# Single-residue edits to a minibinder against the nitrite reductase small subunit

The target was the assimilatory nitrite reductase (NAD(P)H) small subunit from Pseudomonadota.

Target sequence: MSNLATDYPAETTPAHHEDWLPIGHLDDIPRQGARVVARPEGDDIAIFRTADDALFAIGNRCPHQGGPLDQGLVHGHRVTCPLHGWRIQLEQGEAVAPDQGCVPRFPIRRDDRGNLYVRLTPVDAVKDAPET

Starting binder sequence: PPYLYPKEEQLKELIEFLKKNVEAGIKTIKEFIEYYEKEGNEENVRRLKKVLEVLEKEKAEQQ

A model of the two together, with the target as the first chain:
């Protein structure tokens, strides 16, 4: 009951795993570029800004051999990994056929002032799955 | 808490990664430069030319 670990109930009281965490500003990310968000746990997150100003947050490790996706070629809504040229579709974090694999996707948003926020819990793919 | 990686650290990590196979790295960076030149993205061209310069020096030292 009086365990010091229970004096840190942030995970159990506020919705911290669902919180929008501030990570910077849109101006920090060049068009057709990316910046990296380090996490206390798990792989880094790559935040992409496309030429048409779409924002995507995905795991920064290519599903092939872990290449740094933030350094890849941003083309349309895809990124080409600098290692072996695997193309990852940014909306879903999936390799473009015939390659296979995926990276986690993270919710990202911006406010009226251009501030950026991310949630560290990946998007739940179950909500997008067909019901068959 | 999550934090934005310093821009300088991202560039250093790319260079160190590509030095592991400098010939392949040079070819890839030149292809990316060509793409961004056609797109008119001067910022990416400048960034990648700095990377290319470092890789070319590394290749020359490896002979």
């Amino acid at each position: 009951m009086s365990n010091l670990a229970t004096d840190y109930p942030a995970e159990t009281t506020p919705a911290h795993h669902e919180d929008w965490l501030p990570i910077g500003h849109l101006d920090d990310i060049p068009r057709q570029g990316a910046r990296v968000v380090a996490r206390p746990e798990g792989d880094d997150i790559a935040i992409f800004r496309t030429a048409d100003d779409a924002l995507f947050a995905i795991g920064n490790r290519c599903p092939h051999q872990g290449g740094p996706l933030d350094q890849g070629l941003v083309h349309g809504h895809r990124v080409t990994c600098p290692l072996h040229g695997w193309r990852i579709q940014l909306e879903q974090g999936e390799a473009v056929a015939p390659d296979q694999g995926c990276v986690p996707r993270f919710p990202i948003r911006r406010d009226d002032r251009g501030n950026l926020y991310v949630r560290l819990t990946p998007v739940d793919a179950v909500k997008d799955a067909p019901e068959t | 808490p999550p934090y934005l990686y310093p821009k300088e650290e991202q560039l250093k990590e790319l260079i160190e990664f590509l030095k592991k196979n400098v010939e392949a790295g040079i070819k890839t960076i030149k292809e990316f430069i060509e793409y961004y030149e056609k797109e008119g993205n001067e910022e990416n061209v400048r960034r990648l030319k700095k990377v290319l310069e470092v890789l070319e020096k590394e290749k020359a030292e490896q002979q």

All structures and effects on binding were predicted computationally rather than measured.

(1) The edit Y36T, in the binder's second helix, was predicted to diminish binding, so the starting design remained the incumbent. Tyr36 had rested against target Gln32 and Leu73 and hydrogen-bonded to the backbone of Val74. The variant could not be placed reliably on the target. Threonine retained a hydroxyl but probably lacked the reach and surface to replace tyrosine.

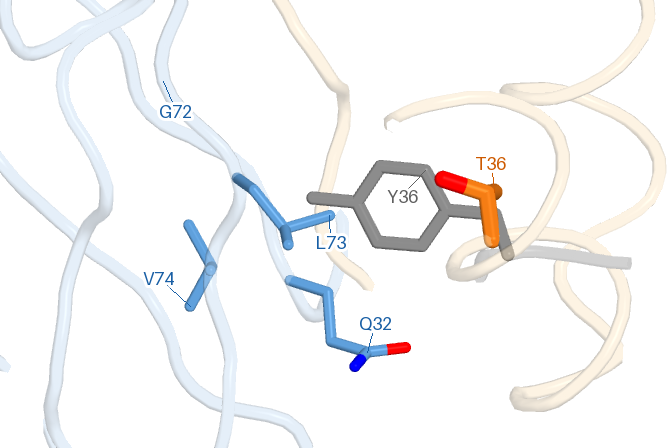
Y36T overlaid on the incumbent's pose, with the old side chain in gray, the new one in orange and target Gln32, Leu73 and Val74 in blue. These views use one predicted model apiece and draw its polar contacts as dashes; only those that persist from model to model count as bonds in the text.

(2) With Y36R, predicted binding was weaker than the incumbent's, and the binding geometry was uncertain. Arginine offered length and hydrogen-bond donors, which suggested that reach alone could not replace the fit of the tyrosine ring against target Gln32 and Leu73.

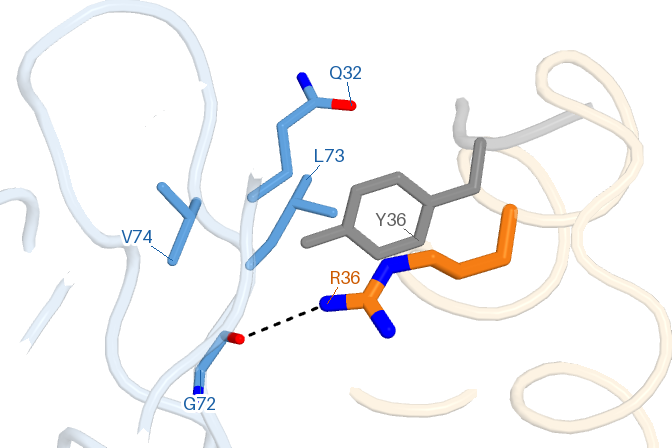
Y36R beside target Gln32, Gly72, Leu73 and Val74.

(3) N44S, in the third helix, made the modelled interaction weaker. Binder Asn44 had formed a hydrogen bond to the backbone of target Gln32. The shorter serine may have suited this site or its helix less well, but without a dependable structure of the complex the cause stayed unresolved.

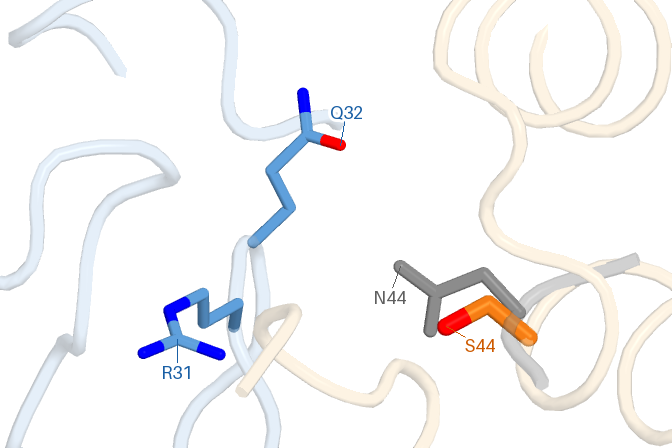
N44S superimposed on the incumbent's pose, near target Arg31 and Gln32.

(4) F32L, in the second helix, was predicted to diminish binding sharply. Binder Phe32 had covered a largely nonpolar patch formed by target Gly72, Leu73 and Pro82. Leucine preserved hydrophobicity but not the broad, flat ring, a plausible reason why the variant had no well-defined placement.

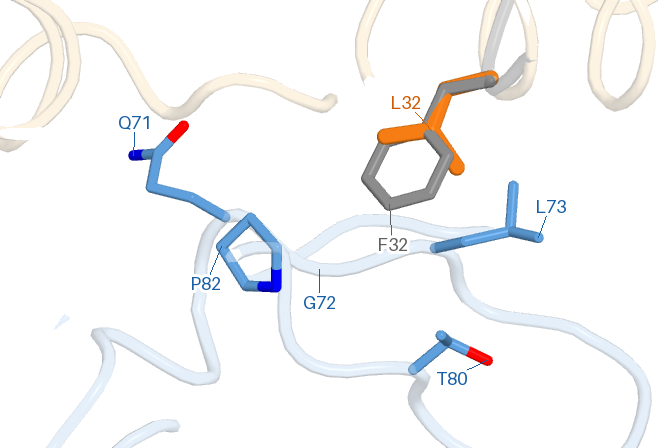
F32L laid onto the incumbent's pose, with target Gly72, Leu73 and Pro82.

(5) With F32V, predicted binding was much weaker, and the new contacts could not be assigned. The small, branched valine probably could not span target Leu73 and Pro82 as the ring had, and it is also less favorable in helices.

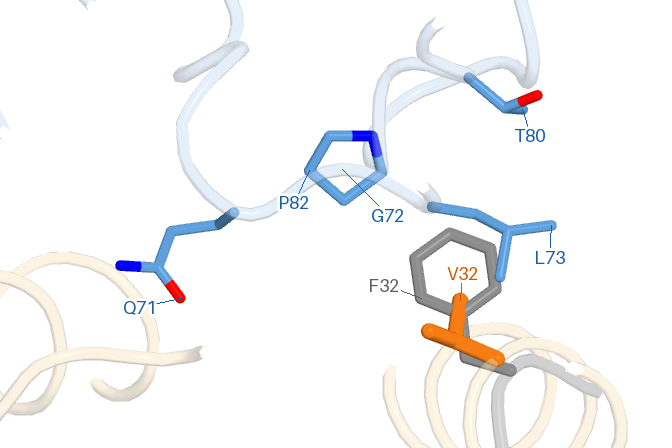
F32V overlaid on the incumbent's pose, beside target Leu73, Thr80 and Pro82.

(6) N44E left predicted binding about the same and was not adopted. Binder Glu44 made no persistent contact in place of the hydrogen bond to target Gln32. Elsewhere, binder Tyr3 and Gln10 lost hydrogen bonds to the target backbone and Tyr36 lost its packing against target Gln32, while binder Ala24 met target His84. The Asn44 bond therefore appeared dispensable, and its loss alone was unlikely to explain the serine result.

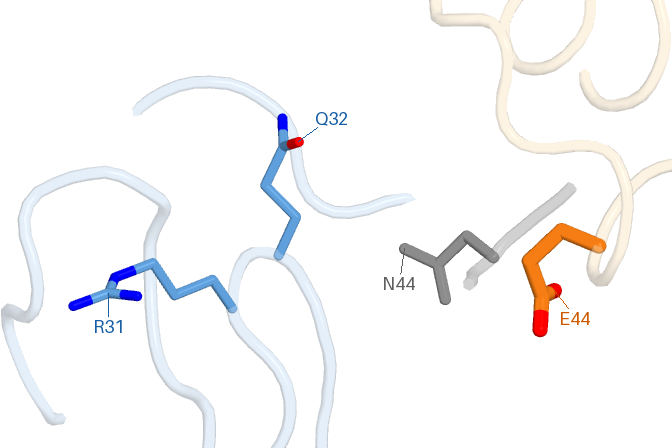
N44E near target Arg31 and Gln32.

(7) After Y36E, the modelled interaction became weaker, with no trustworthy binding geometry. Glutamate could neither supply a ring against target Leu73 nor, when charged, donate a hydrogen bond to the Val74 backbone. Together with the threonine and arginine variants, this pointed to a preference for tyrosine's combination of ring and hydroxyl.

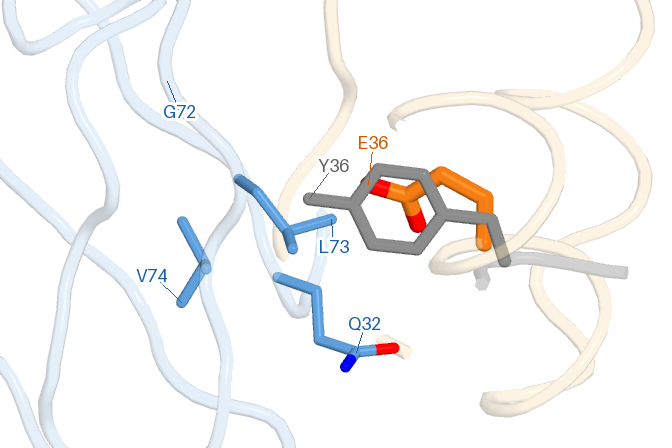
Y36E superimposed on the incumbent's pose, with target Gln32, Leu73 and Val74.

(8) F32M made predicted binding far weaker and left the binder's position uncertain. Methionine is nonpolar, flexible and fairly close to phenylalanine in size, so the patch around target Leu73 and Pro82 seemed to favor aromatic shape over hydrophobic bulk alone.

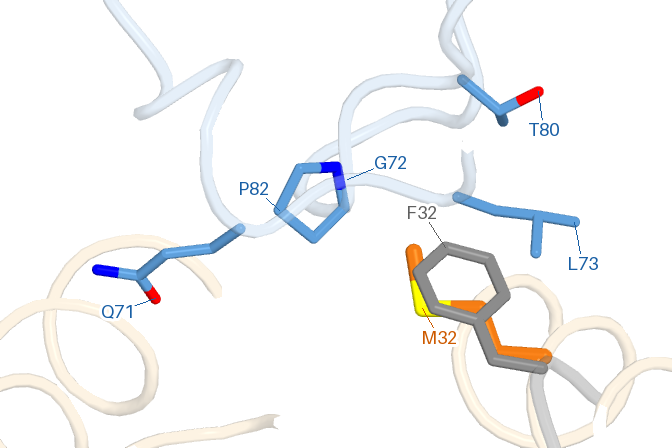
F32M beside target Gly72, Leu73, Thr80 and Pro82.

(9) Y5F, in the binder's N-terminal loop, was predicted to diminish binding greatly. Tyr5 had hydrogen-bonded through its backbone to target Arg35 and Val36 and had lain against Val36 and Ala38. Phenylalanine could in principle have kept all these contacts, so they did not explain why the variant lacked a reliable placement. One possibility was that a polar tip mattered near target Asp44.

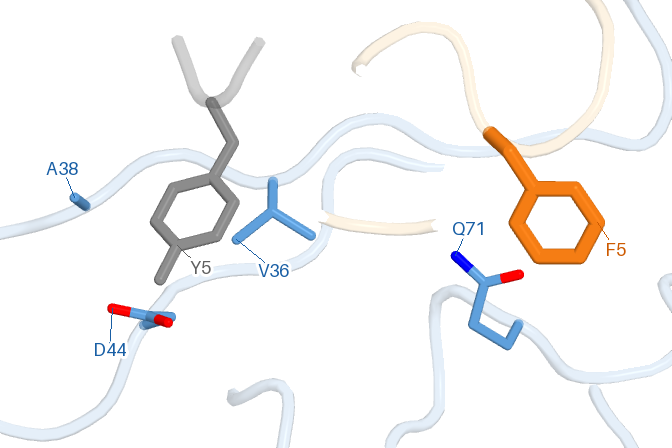
Y5F laid onto the incumbent's pose, with target Val36, Ala38 and Asp44.

(10) With N41Y, in the loop between the second and third helices, the modelled interaction grew weaker. Binder Asn41 had hydrogen-bonded to target Gln32 and the backbone of Arg31. The variant's contacts were indeterminate, but a bulky ring may have fitted poorly where the compact amide had sat.

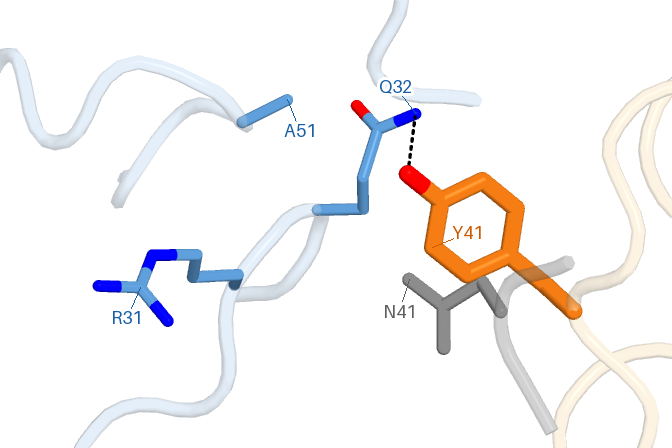
N41Y near target Arg31, Gln32 and Ala51.

(11) F32D gave weaker predicted binding and no clearly defined complex. Aspartate removed the ring from target Gly72, Leu73 and Pro82, the likely liability shared by every substitution here. The decline was smaller than with the nonpolar replacements, a difference the contacts did not explain.

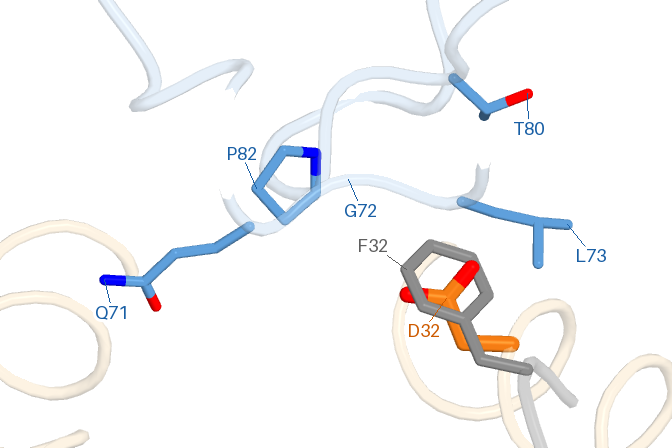
F32D beside target Gln71, Gly72, Leu73 and Pro82.

(12) T28Y, in the second helix, was predicted to diminish binding. Binder Thr28 had touched target Pro82, one helical turn from binder Phe32. The much larger tyrosine may have crowded this shared surface, although the variant's placement was too uncertain to confirm a clash.

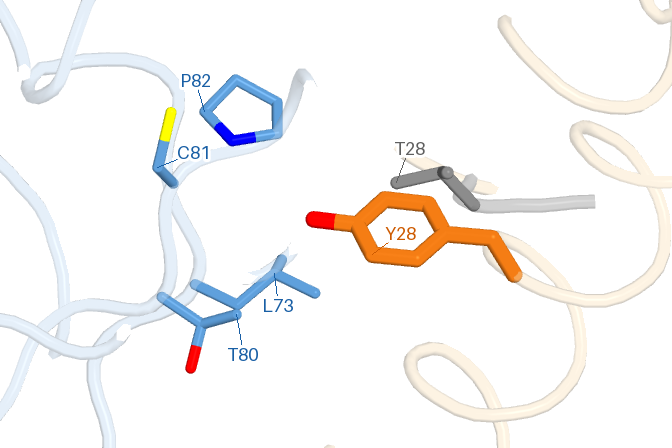
T28Y with target Leu73, Thr80, Cys81 and Pro82.

(13) Q10K, in the first helix, was predicted to boost binding greatly, and the variant became the incumbent. Gln10 had packed against target Arg35 and Val36 and hydrogen-bonded to Arg35, Asp70 and the Val36 backbone. Lys10 kept only the Val36 packing, while binder Tyr5 gained contact with target Val37. These changes did not readily account for so large a gain. A positive charge near target Asp44 and Asp70 may have helped, although no salt bridge appeared in this structure.

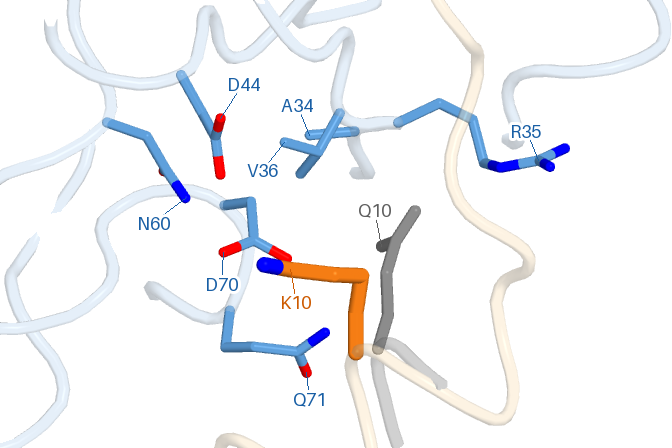
Q10K among target Arg35, Val36, Asp44 and Asp70.

(14) With L11M, in the first helix, predicted binding was weaker than that of the new incumbent. Both leucine and methionine only grazed target Gln71, so the contacts offered no explanation. The effect may have arisen within the binder itself.

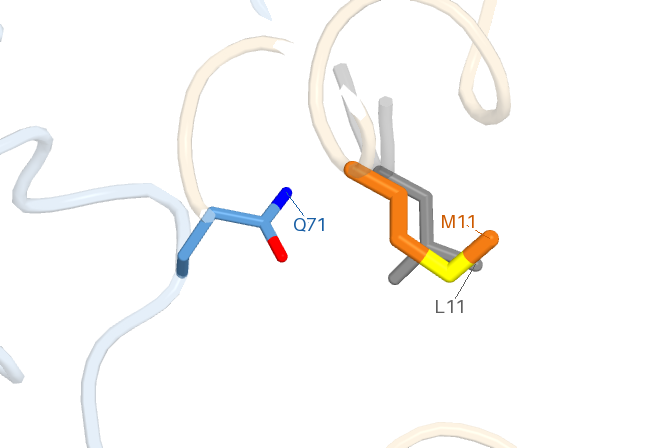
L11M near target Gln71.

(15) T28V made the modelled interaction much weaker. Valine still lay against target Pro82, and binder Leu18 gained contact with target Leu83. In the N-terminal loop, however, binder Tyr3 lost its backbone hydrogen bond with target Ala38, and binder Tyr5 lost its packing against target Ala38 and Asp44. Because valine nearly matches threonine in shape, the result suggested a role for the hydroxyl, though the link to the distant loop was unclear.

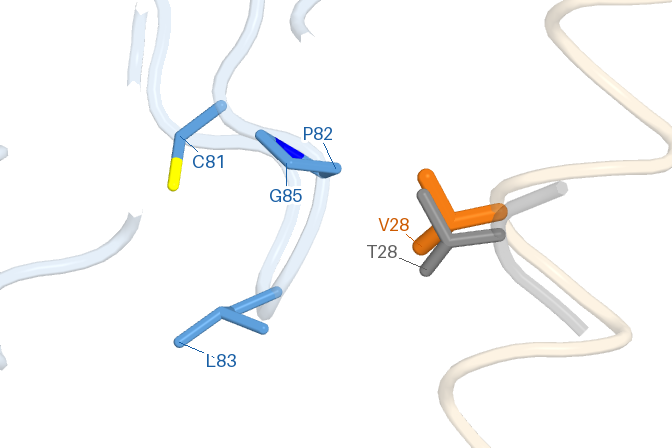
T28V beside target Cys81, Pro82, Leu83 and Gly85.

(16) With Y5K, predicted binding was stronger, and this variant, which also carried Q10K, became the incumbent. Binder Lys5 preserved the backbone hydrogen bonds to target Arg35 and Val36 and the packing against Val36. It gave up contact with Val37 and Ala38 but formed a salt bridge with target Asp44, which tyrosine had merely touched. Binder Lys10 now paired with target Asp70, and binder Leu18 reached target Leu83. Better charge complementarity probably outweighed both the lost packing and a new like-charge approach between binder Lys7 and target Arg35.

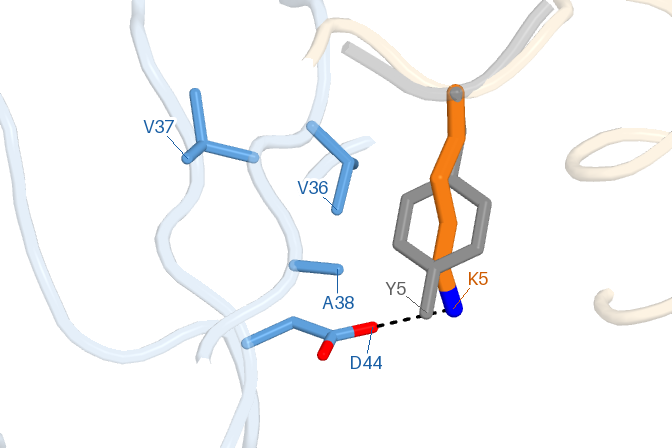
Y5K with target Val36, Val37, Ala38 and Asp44.

(17) K7P, near the start of the first helix, left the modelled interaction essentially unchanged, and the incumbent was retained. Proline maintained the packing against target Arg35 and removed the positive charge beside it, while binder Leu18 lost contact with target Leu83. Either these effects offset each other or, just as plausibly, neither mattered much.

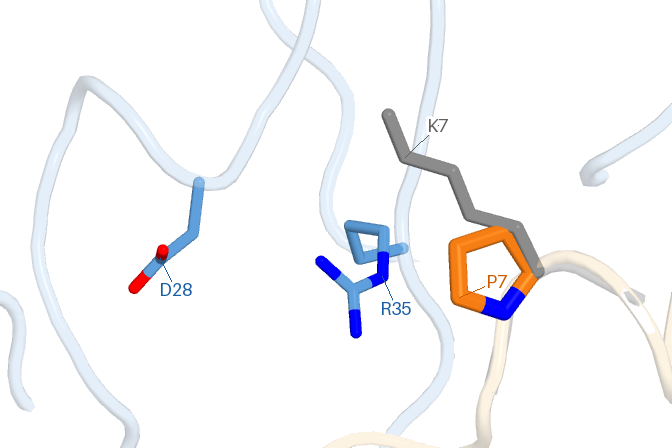
K7P near target Asp28 and Arg35.

The best design combined Q10K and Y5K. Its predicted binding was far stronger than that of the starting design, and its interface was modelled with confidence.

Final binder sequence: PPYLKPKEEKLKELIEFLKKNVEAGIKTIKEFIEYYEKEGNEENVRRLKKVLEVLEKEKAEQQ

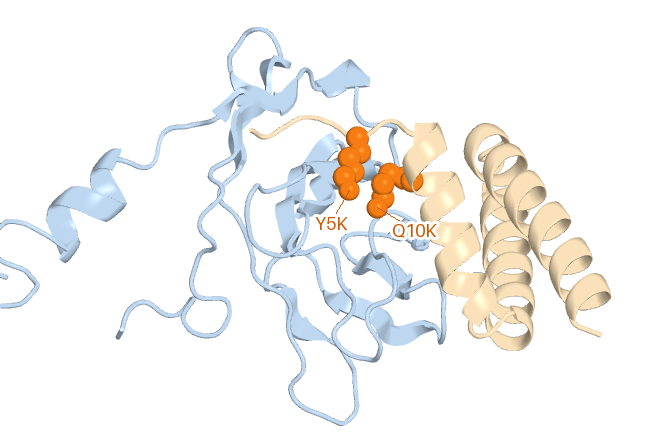
The final complex, with the target in pale blue, the binder in pale orange and the side chains changed by Y5K and Q10K as orange spheres.

Overall, the predictions favored a binder whose second helix presented aromatic side chains to the target surface around Leu73 and Pro82. Binder Phe32 was especially sensitive, tolerating neither other nonpolar residues nor aspartate. Position 36 favored tyrosine over small or charged replacements, probably because it could both cover target Leu73 and bond to the Val74 backbone. Position 28 favored threonine over tyrosine or valine, consistent with a small polar residue that, in the final structure, touched target Pro82 and hydrogen-bonded to the Leu83 backbone. Binder Leu14, Phe17 and Tyr35 extended this surface but were not varied.

Near the N-terminus, the predictions favored lysines at binder positions 5 and 10, facing target Asp44 and Asp70, with backbone pairing to target Val36 preserved. They disfavored a purely nonpolar ring at binder position 5, methionine in place of Leu11, tyrosine in place of the compact Asn41, and serine at position 44. Glutamate at binder position 44 and proline at position 7 were tolerated without predicted benefit.